# Design review: a minibinder for a Cep192/Spd-2-like domain

The target was a Cep192/Spd-2-like domain-containing protein from an Acidobacteriota bacterium.

Target sequence: MRTGTVTLNDNAPNTPQRISLSGSGVSTSTTGPAVSLSPSSLSFGNQAVRTTSAVHFVTLTNTGHATLTFSGSFLISGDFAFGGLGTCGSSVAAGGTCGSSVAVGASCTISVKFTPTATGARTGVVTLNDNAPNTPQKITLSGAGT

Starting binder: SERLQLKLPNGKIINIIATEEDGKITLKIDRPEGVSDEEIARVAVKAILQEFPDISEDDITIEIN

All structures and binding changes described here came from computational predictions, and none was measured.

## Round 1: D37->N and D58->E

For D37->N with D58->E, the predicted call was no real difference in binding. The binder's helix residue D37 had no stable contact with the target, and its loop residue D58 only grazed target T5. The variant could not be placed reliably, so its contacts were unknown, and the starting design was kept.

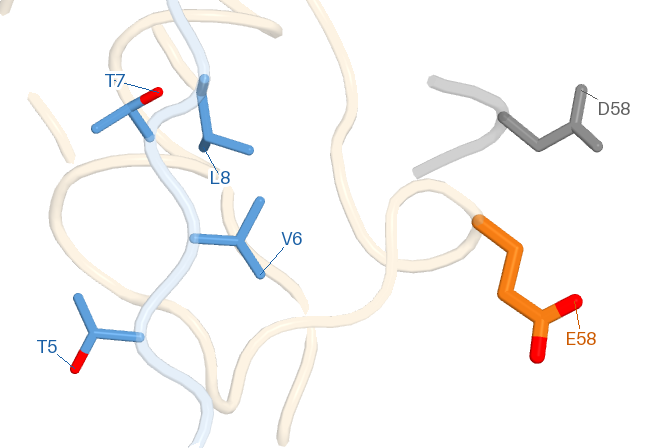
Binder edit D58->E near target T5, V6, T7 and L8, with the old side chain in gray, the new one in orange and target residues in blue. In every panel, a dashed line is a polar contact in that particular model; only those that persist from model to model count as bonds in the text.

## Round 2: R3->L and Q5->M

In the model, R3->L with Q5->M seemed to hurt binding. Both positions lay in the binder's first strand, where R3 and Q5 made backbone hydrogen bonds with target G78 and I76, respectively. Q5 also rested against target I76 and A81 and hydrogen-bonded to the backbone of target F82. Methionine lacks the amide for that last bond, a possible cost, although the variant's placement was too uncertain to check.

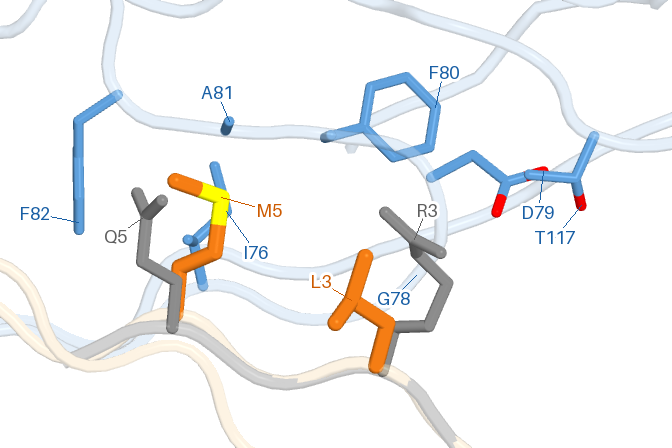
Binder edits Q5->M and R3->L, overlaid on the earlier pose, near target I76, G78, D79, A81 and F82.

## Round 3: P9->Q and N10->Y

The variant with P9->Q and N10->Y was predicted to bind the target less well. In the loop after the binder's first strand, P9 lay against target G72 and N10 brushed target S91. Losing proline may have loosened the turn, or tyrosine may have been too bulky. No dependable structure emerged to test either idea.

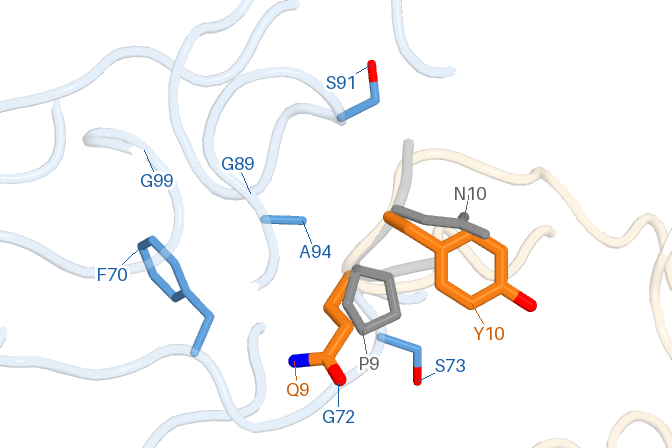
Binder edits P9->Q and N10->Y near target G72, S73 and S91.

## Round 4: R3->Y and L8->S

R3->Y with L8->S was predicted to weaken binding. Binder R3 had contributed its backbone bond to target G78, while L8, on the same strand, only skimmed target S73 and G89. The edits removed a positive charge and a hydrophobic side chain, but the new binding geometry was unresolved and neither could be singled out.

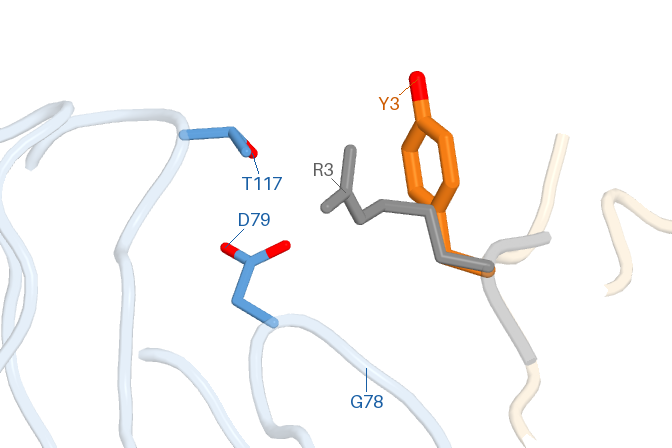
Binder edit R3->Y near target G78, D79 and T117.

## Round 5: D54->Y and I55->M

Together, D54->Y and I55->M left predicted binding about where it was. Neither of these binder loop residues had engaged the target consistently, which may explain the indifference. The variant had no trustworthy placement, and the starting sequence remained the best design so far.

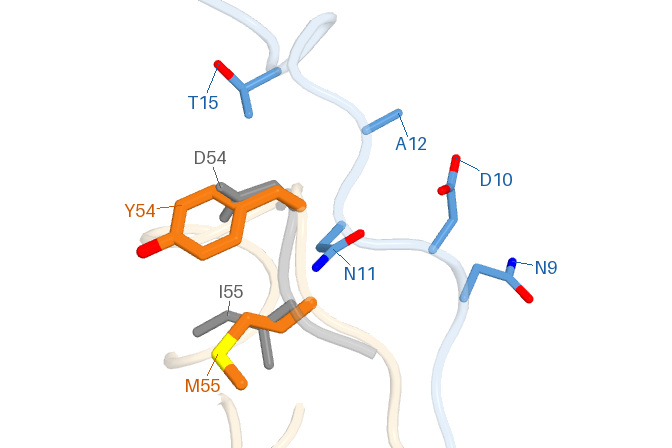
Binder edits D54->Y and I55->M, overlaid on the earlier pose, near target N9, D10, N11 and A12.

## Round 6: R3->I and S56->N

For R3->I with S56->N, the predicted call was weaker binding. Binder S56 lay in a loop without lasting target contacts, whereas R3 paired with target G78, next to the acidic D79. Replacing a positive side chain there with a hydrophobic one was a plausible cost, though the second edit and an uncertain pose left this unproven.

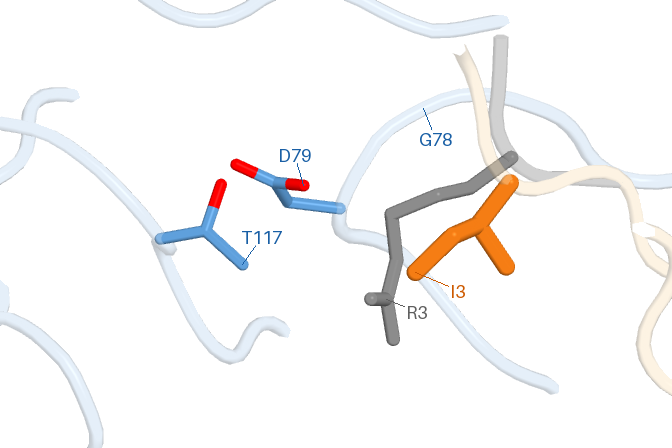
Binder edit R3->I, overlaid on the earlier pose, near target G78, D79 and T117.

## Round 7: L8->M and L49->D

L8->M with L49->D appeared to hurt modelled binding. Binder L8 had met target S73 and G89 only lightly, and helix residue L49 had no regular target partner. Aspartate could have destabilized the helix, but the variant could not be positioned with confidence and the earlier contacts did not explain the loss.

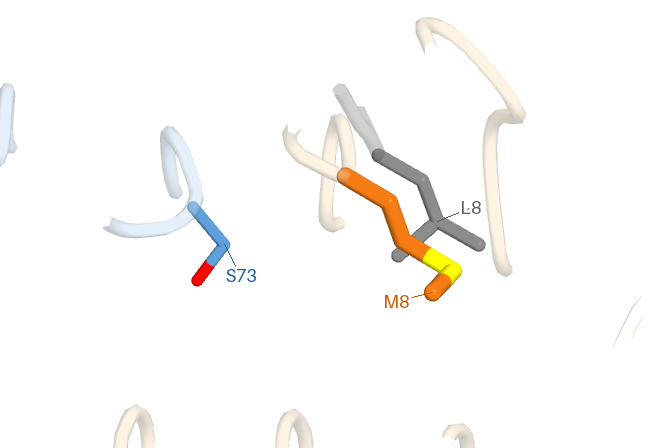
Binder edit L8->M near target S73.

## Round 8: K7->L and I13->L

The variant with K7->L and I13->L was predicted to bind the target far better. Binder K7 had made a backbone hydrogen bond with target F74 and leaned on target F82. L7 kept both interactions and added packing against F74. On the binder's second strand, I13 had made no persistent contact, but L13 reached F82 as the binder changed position.

The leucines probably covered this aromatic patch better, without bringing a charge into it, though their separate contributions were unknown. Both edits were carried forward into a new best design so far.

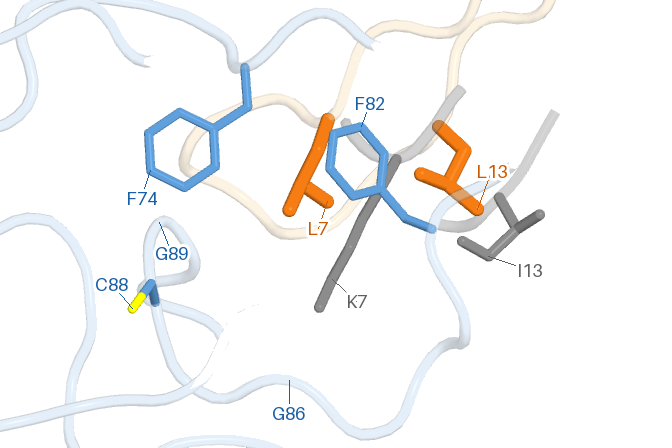
Binder edits K7->L and I13->L near target F74, F82 and G89.

## Round 9: E2->I and R3->Y

E2->I with R3->Y was predicted to weaken binding. In the best design so far, binder E2 hydrogen-bonded to the backbone of target G78, and R3 now formed a salt bridge with target D79. In the variant's altered pose, I2 lost its contact and Y3 kept only the backbone pairing with G78. This end of the strand seemed to benefit from polar side-chain interactions.

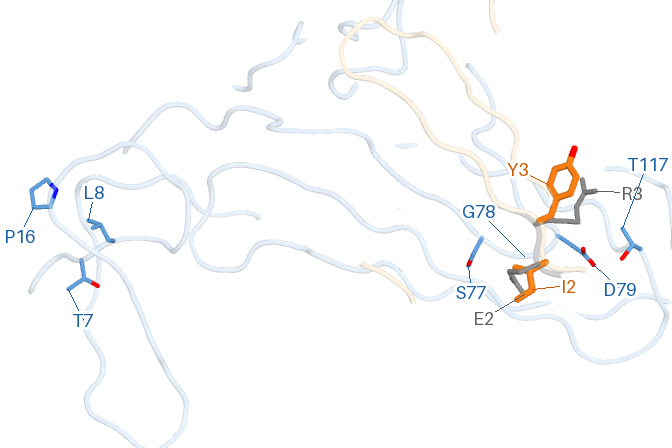
Binder edits R3->Y and E2->I near target S77, G78 and D79.

## Round 10: A47->L and F52->I

A47->L with F52->I sharply reduced predicted binding. On the binder's helix, A47 had grazed target S73, and L47 instead grazed target L75 and N129. Loop position 52 had no stable target contact with either side chain. The binder moved, gaining a hydrogen bond from its P9 backbone to target S90 but losing the packing of its E51 against L75. The edits may have disturbed how the helix sat against the target.

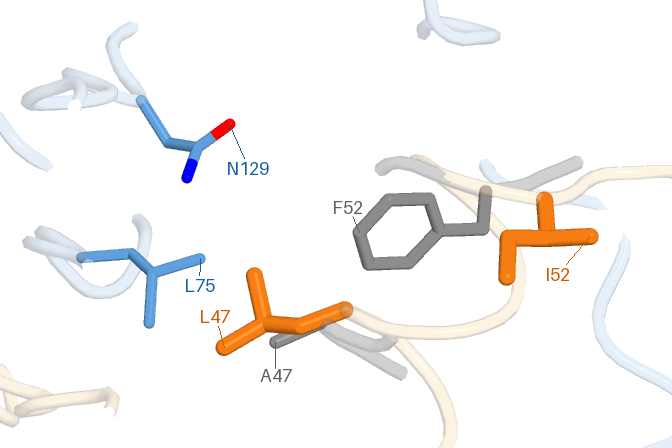
Binder edits A47->L and F52->I near target L75 and N129, with the old binder overlaid on the new pose.

## Round 11: E2->P and E51->V

For E2->P with E51->V, the predicted call was much weaker binding. Binder P2 lost the hydrogen bond that E2 had made to target G78. On the helix, E51 had lain against target L75, hydrogen-bonded to T127 and formed a salt bridge with K138. V51 rested against L75 and T127 but could make neither polar interaction. The binder also moved, bringing its V45 and I60 against target V6. That extra hydrophobic contact apparently did not make up for the losses.

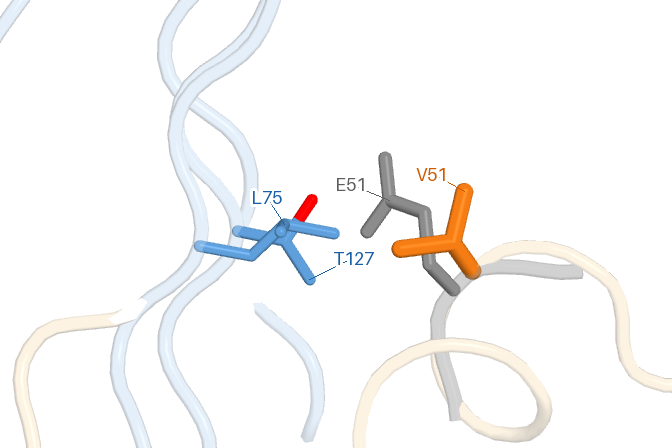
Binder edit E51->V near target L75 and T127, with the old binder overlaid on the new pose.

## Round 12: R3->Y and Q5->Y

In the model, R3->Y with Q5->Y seemed to hurt binding badly. Tyrosine could not reproduce binder R3's salt bridge with target D79. At position 5, its ring may have fitted poorly where glutamine had lain against target I76 and A81 and bonded to the F82 backbone. These remained inferences, since no reliable arrangement of the complex was found.

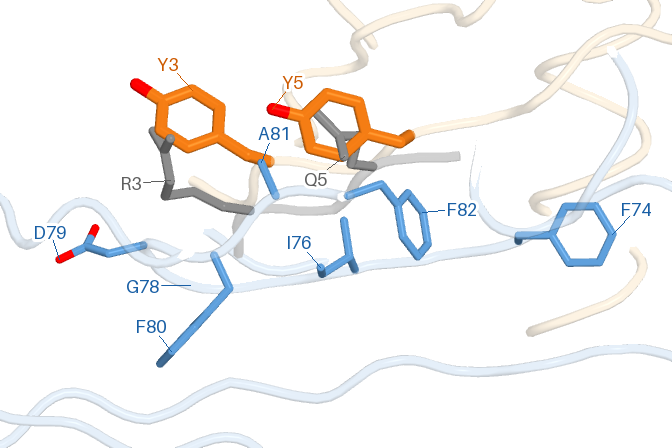
Binder edits Q5->Y and R3->Y near target I76, G78, D79, A81 and F82.

## Round 13: R3->K and L4->Y

The variant with R3->K and L4->Y was predicted to bind the target better. Binder K3 preserved both the backbone bond to target G78 and the salt bridge to D79. Y4 lay against target L75 and S77, as L4 had. Its larger ring may have covered that surface more fully, but the partners were unchanged and the binder's position also adjusted, so the cause was unclear. Both edits joined the best design so far.

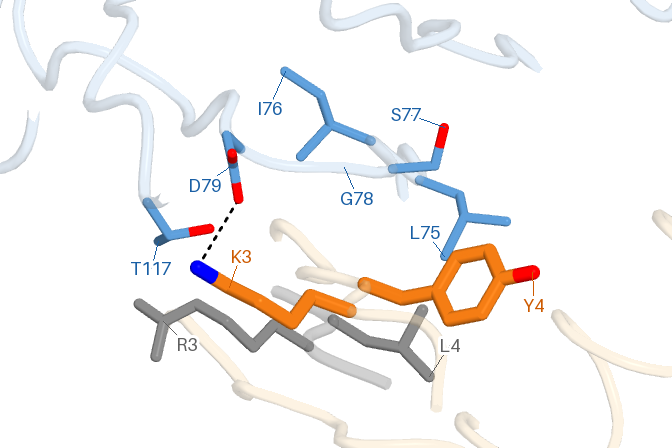
Binder edits R3->K and L4->Y near target L75, S77, G78 and D79.

## Round 14: N10->S and A18->L

N10->S with A18->L was predicted to strengthen binding. Binder N10 had brushed target V92, and S10 brushed S91 instead, while position 18 on the second strand had no consistent target contact before or after. The binder resettled and lost a hydrogen bond from its K46 to the backbone of target S71. The contacts did not account for the gain, and both edits were carried forward.

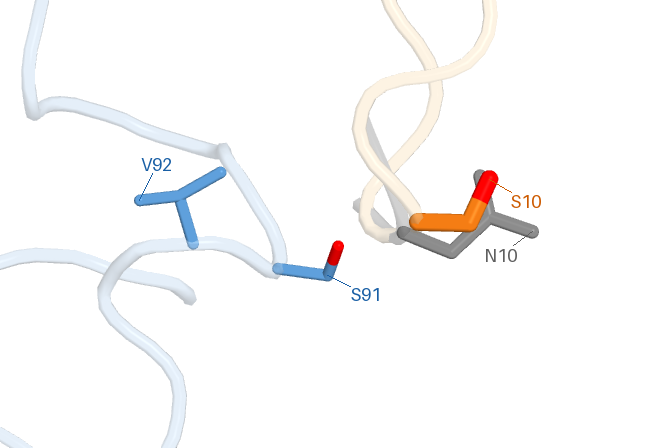
Binder edit N10->S near target S91 and V92.

## Round 15: Q5->N and G11->F

Q5->N with G11->F greatly reduced predicted binding. Asparagine kept the amide of binder Q5 but may have been too short to reach the backbone of target F82. G11, at the start of the binder's second strand, had only skimmed target S90 and S91, and phenylalanine could have crowded that spot or strained the turn. The variant's pose was too doubtful to decide.

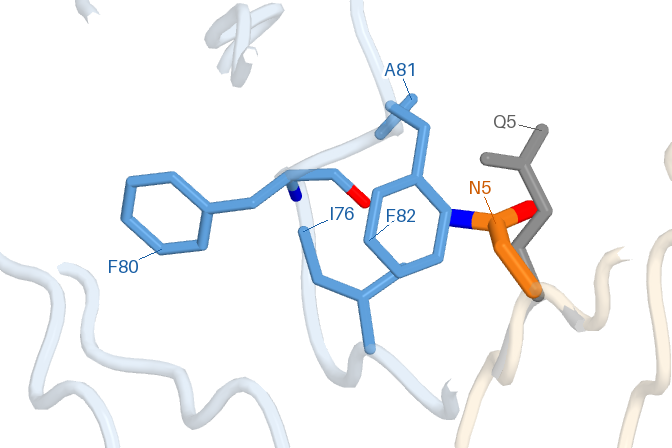
Binder edit Q5->N, overlaid on the earlier pose, near target I76, A81 and F82.

## Round 16: P32->V and D58->E

For P32->V with D58->E, the predicted call was stronger binding. Neither binder loop position held a contact with the target before or after, so the interface offered no explanation. D58->E had also been part of the neutral pair in round 1, but the different background prevented crediting P32->V alone. Both edits entered the best design so far.

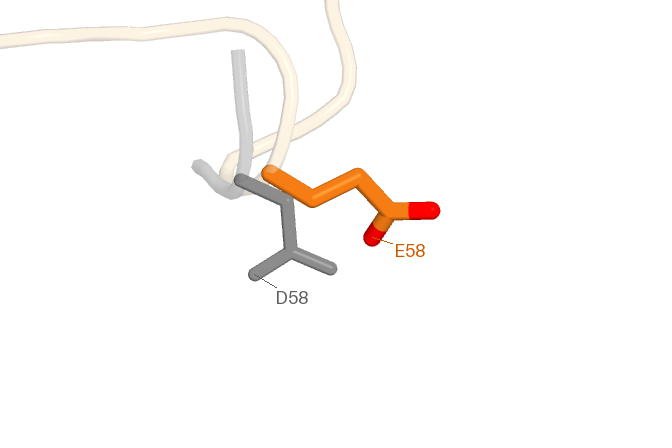
Binder edit D58->E, with no target residue close enough to be drawn.

## Round 17: K3->N and Q5->G

K3->N with Q5->G appeared to hurt modelled binding. Both binder positions kept their backbone bonds, to target G78 and I76. However, N3 lost the salt bridge to D79, and G5 lost the packing against I76 and A81 along with the bond to the F82 backbone. Strand pairing alone apparently could not replace what the side chains had supplied.

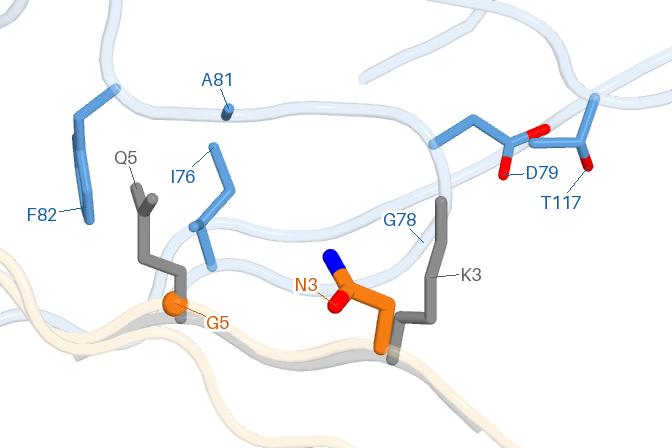
Binder edits Q5->G and K3->N near target I76, G78, D79, A81 and F82.

## Round 18: L7->F and E51->D

The variant with L7->F and E51->D was predicted to bind the target far worse. Binder F7 kept L7's interactions with target F74 and F82 but traded target A94 for G89. The binder moved, and its L13 lost contact with F82, perhaps displaced by the larger ring. D51 retained the bonds to target T127 and K138, but the shorter side chain rested against T127 instead of L75. Either edit could have spoiled the fit.

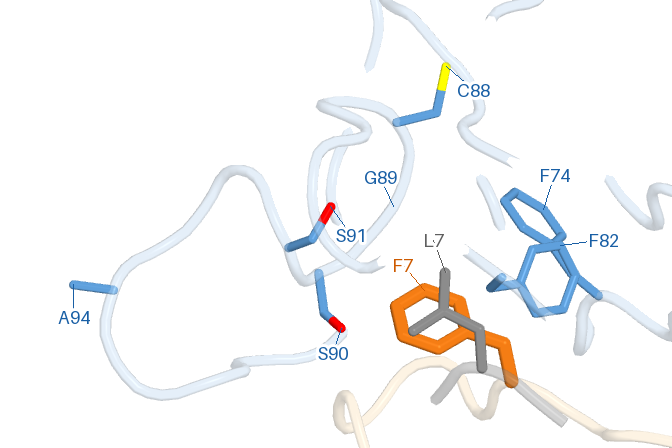
Binder edit L7->F near target F74, F82, G89 and A94.

## The final design and what the target wants

The best design overall came from round 16. It carried R3->K, L4->Y, K7->L, N10->S, I13->L, A18->L, P32->V and D58->E, had a confidently modelled interface, and was predicted to bind far better than the start.

Final binder: SEKYQLLLPSGKLINIILTEEDGKITLKIDRVEGVSDEEIARVAVKAILQEFPDISEEDITIEIN

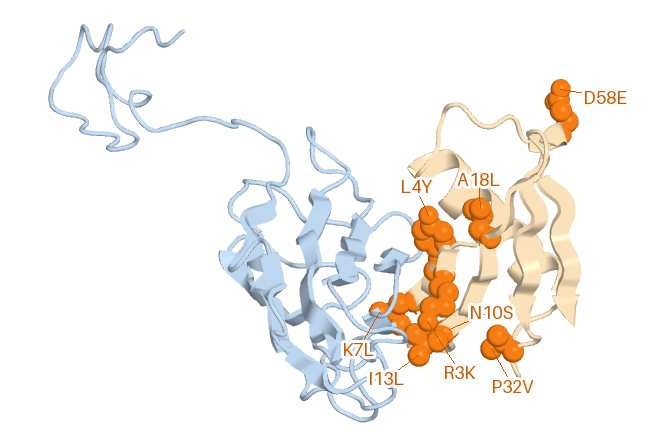
The whole final complex, with the target in pale blue, the binder in pale orange and side chains that differ from the start as orange spheres.

The predictions favored a binder strand whose positions 3, 5 and 7 paired through the backbone with target G78, I76 and F74. Along it, they favored a positive side chain at 3 for target D79, and glutamine at 5 to lie against I76 and A81 and bond to the F82 backbone. Leucines at binder 7 and 13, covering the target's F74 and F82 patch, came with the largest predicted gain. On the strand's other face, binder Y4 covered target L75 and S77, L6 met S73 and L75, and P9 in the following loop lay against G72.

On the binder's helix, the predictions favored glutamate at 51, long enough to touch target L75 while bonding to T127 and K138. In the final model, binder K46 again bonded to the backbone of target S71, and Q50 bonded to target N129.

The predictions disfavored variants that removed the charge at binder position 3, replaced Q5 or E51, enlarged L7 to phenylalanine, or combined A47->L with F52->I. Because every edit was tested in a pair, these preferences were inferred, and they were best supported at positions 3, 5 and 51, where several different substitutions pointed the same way.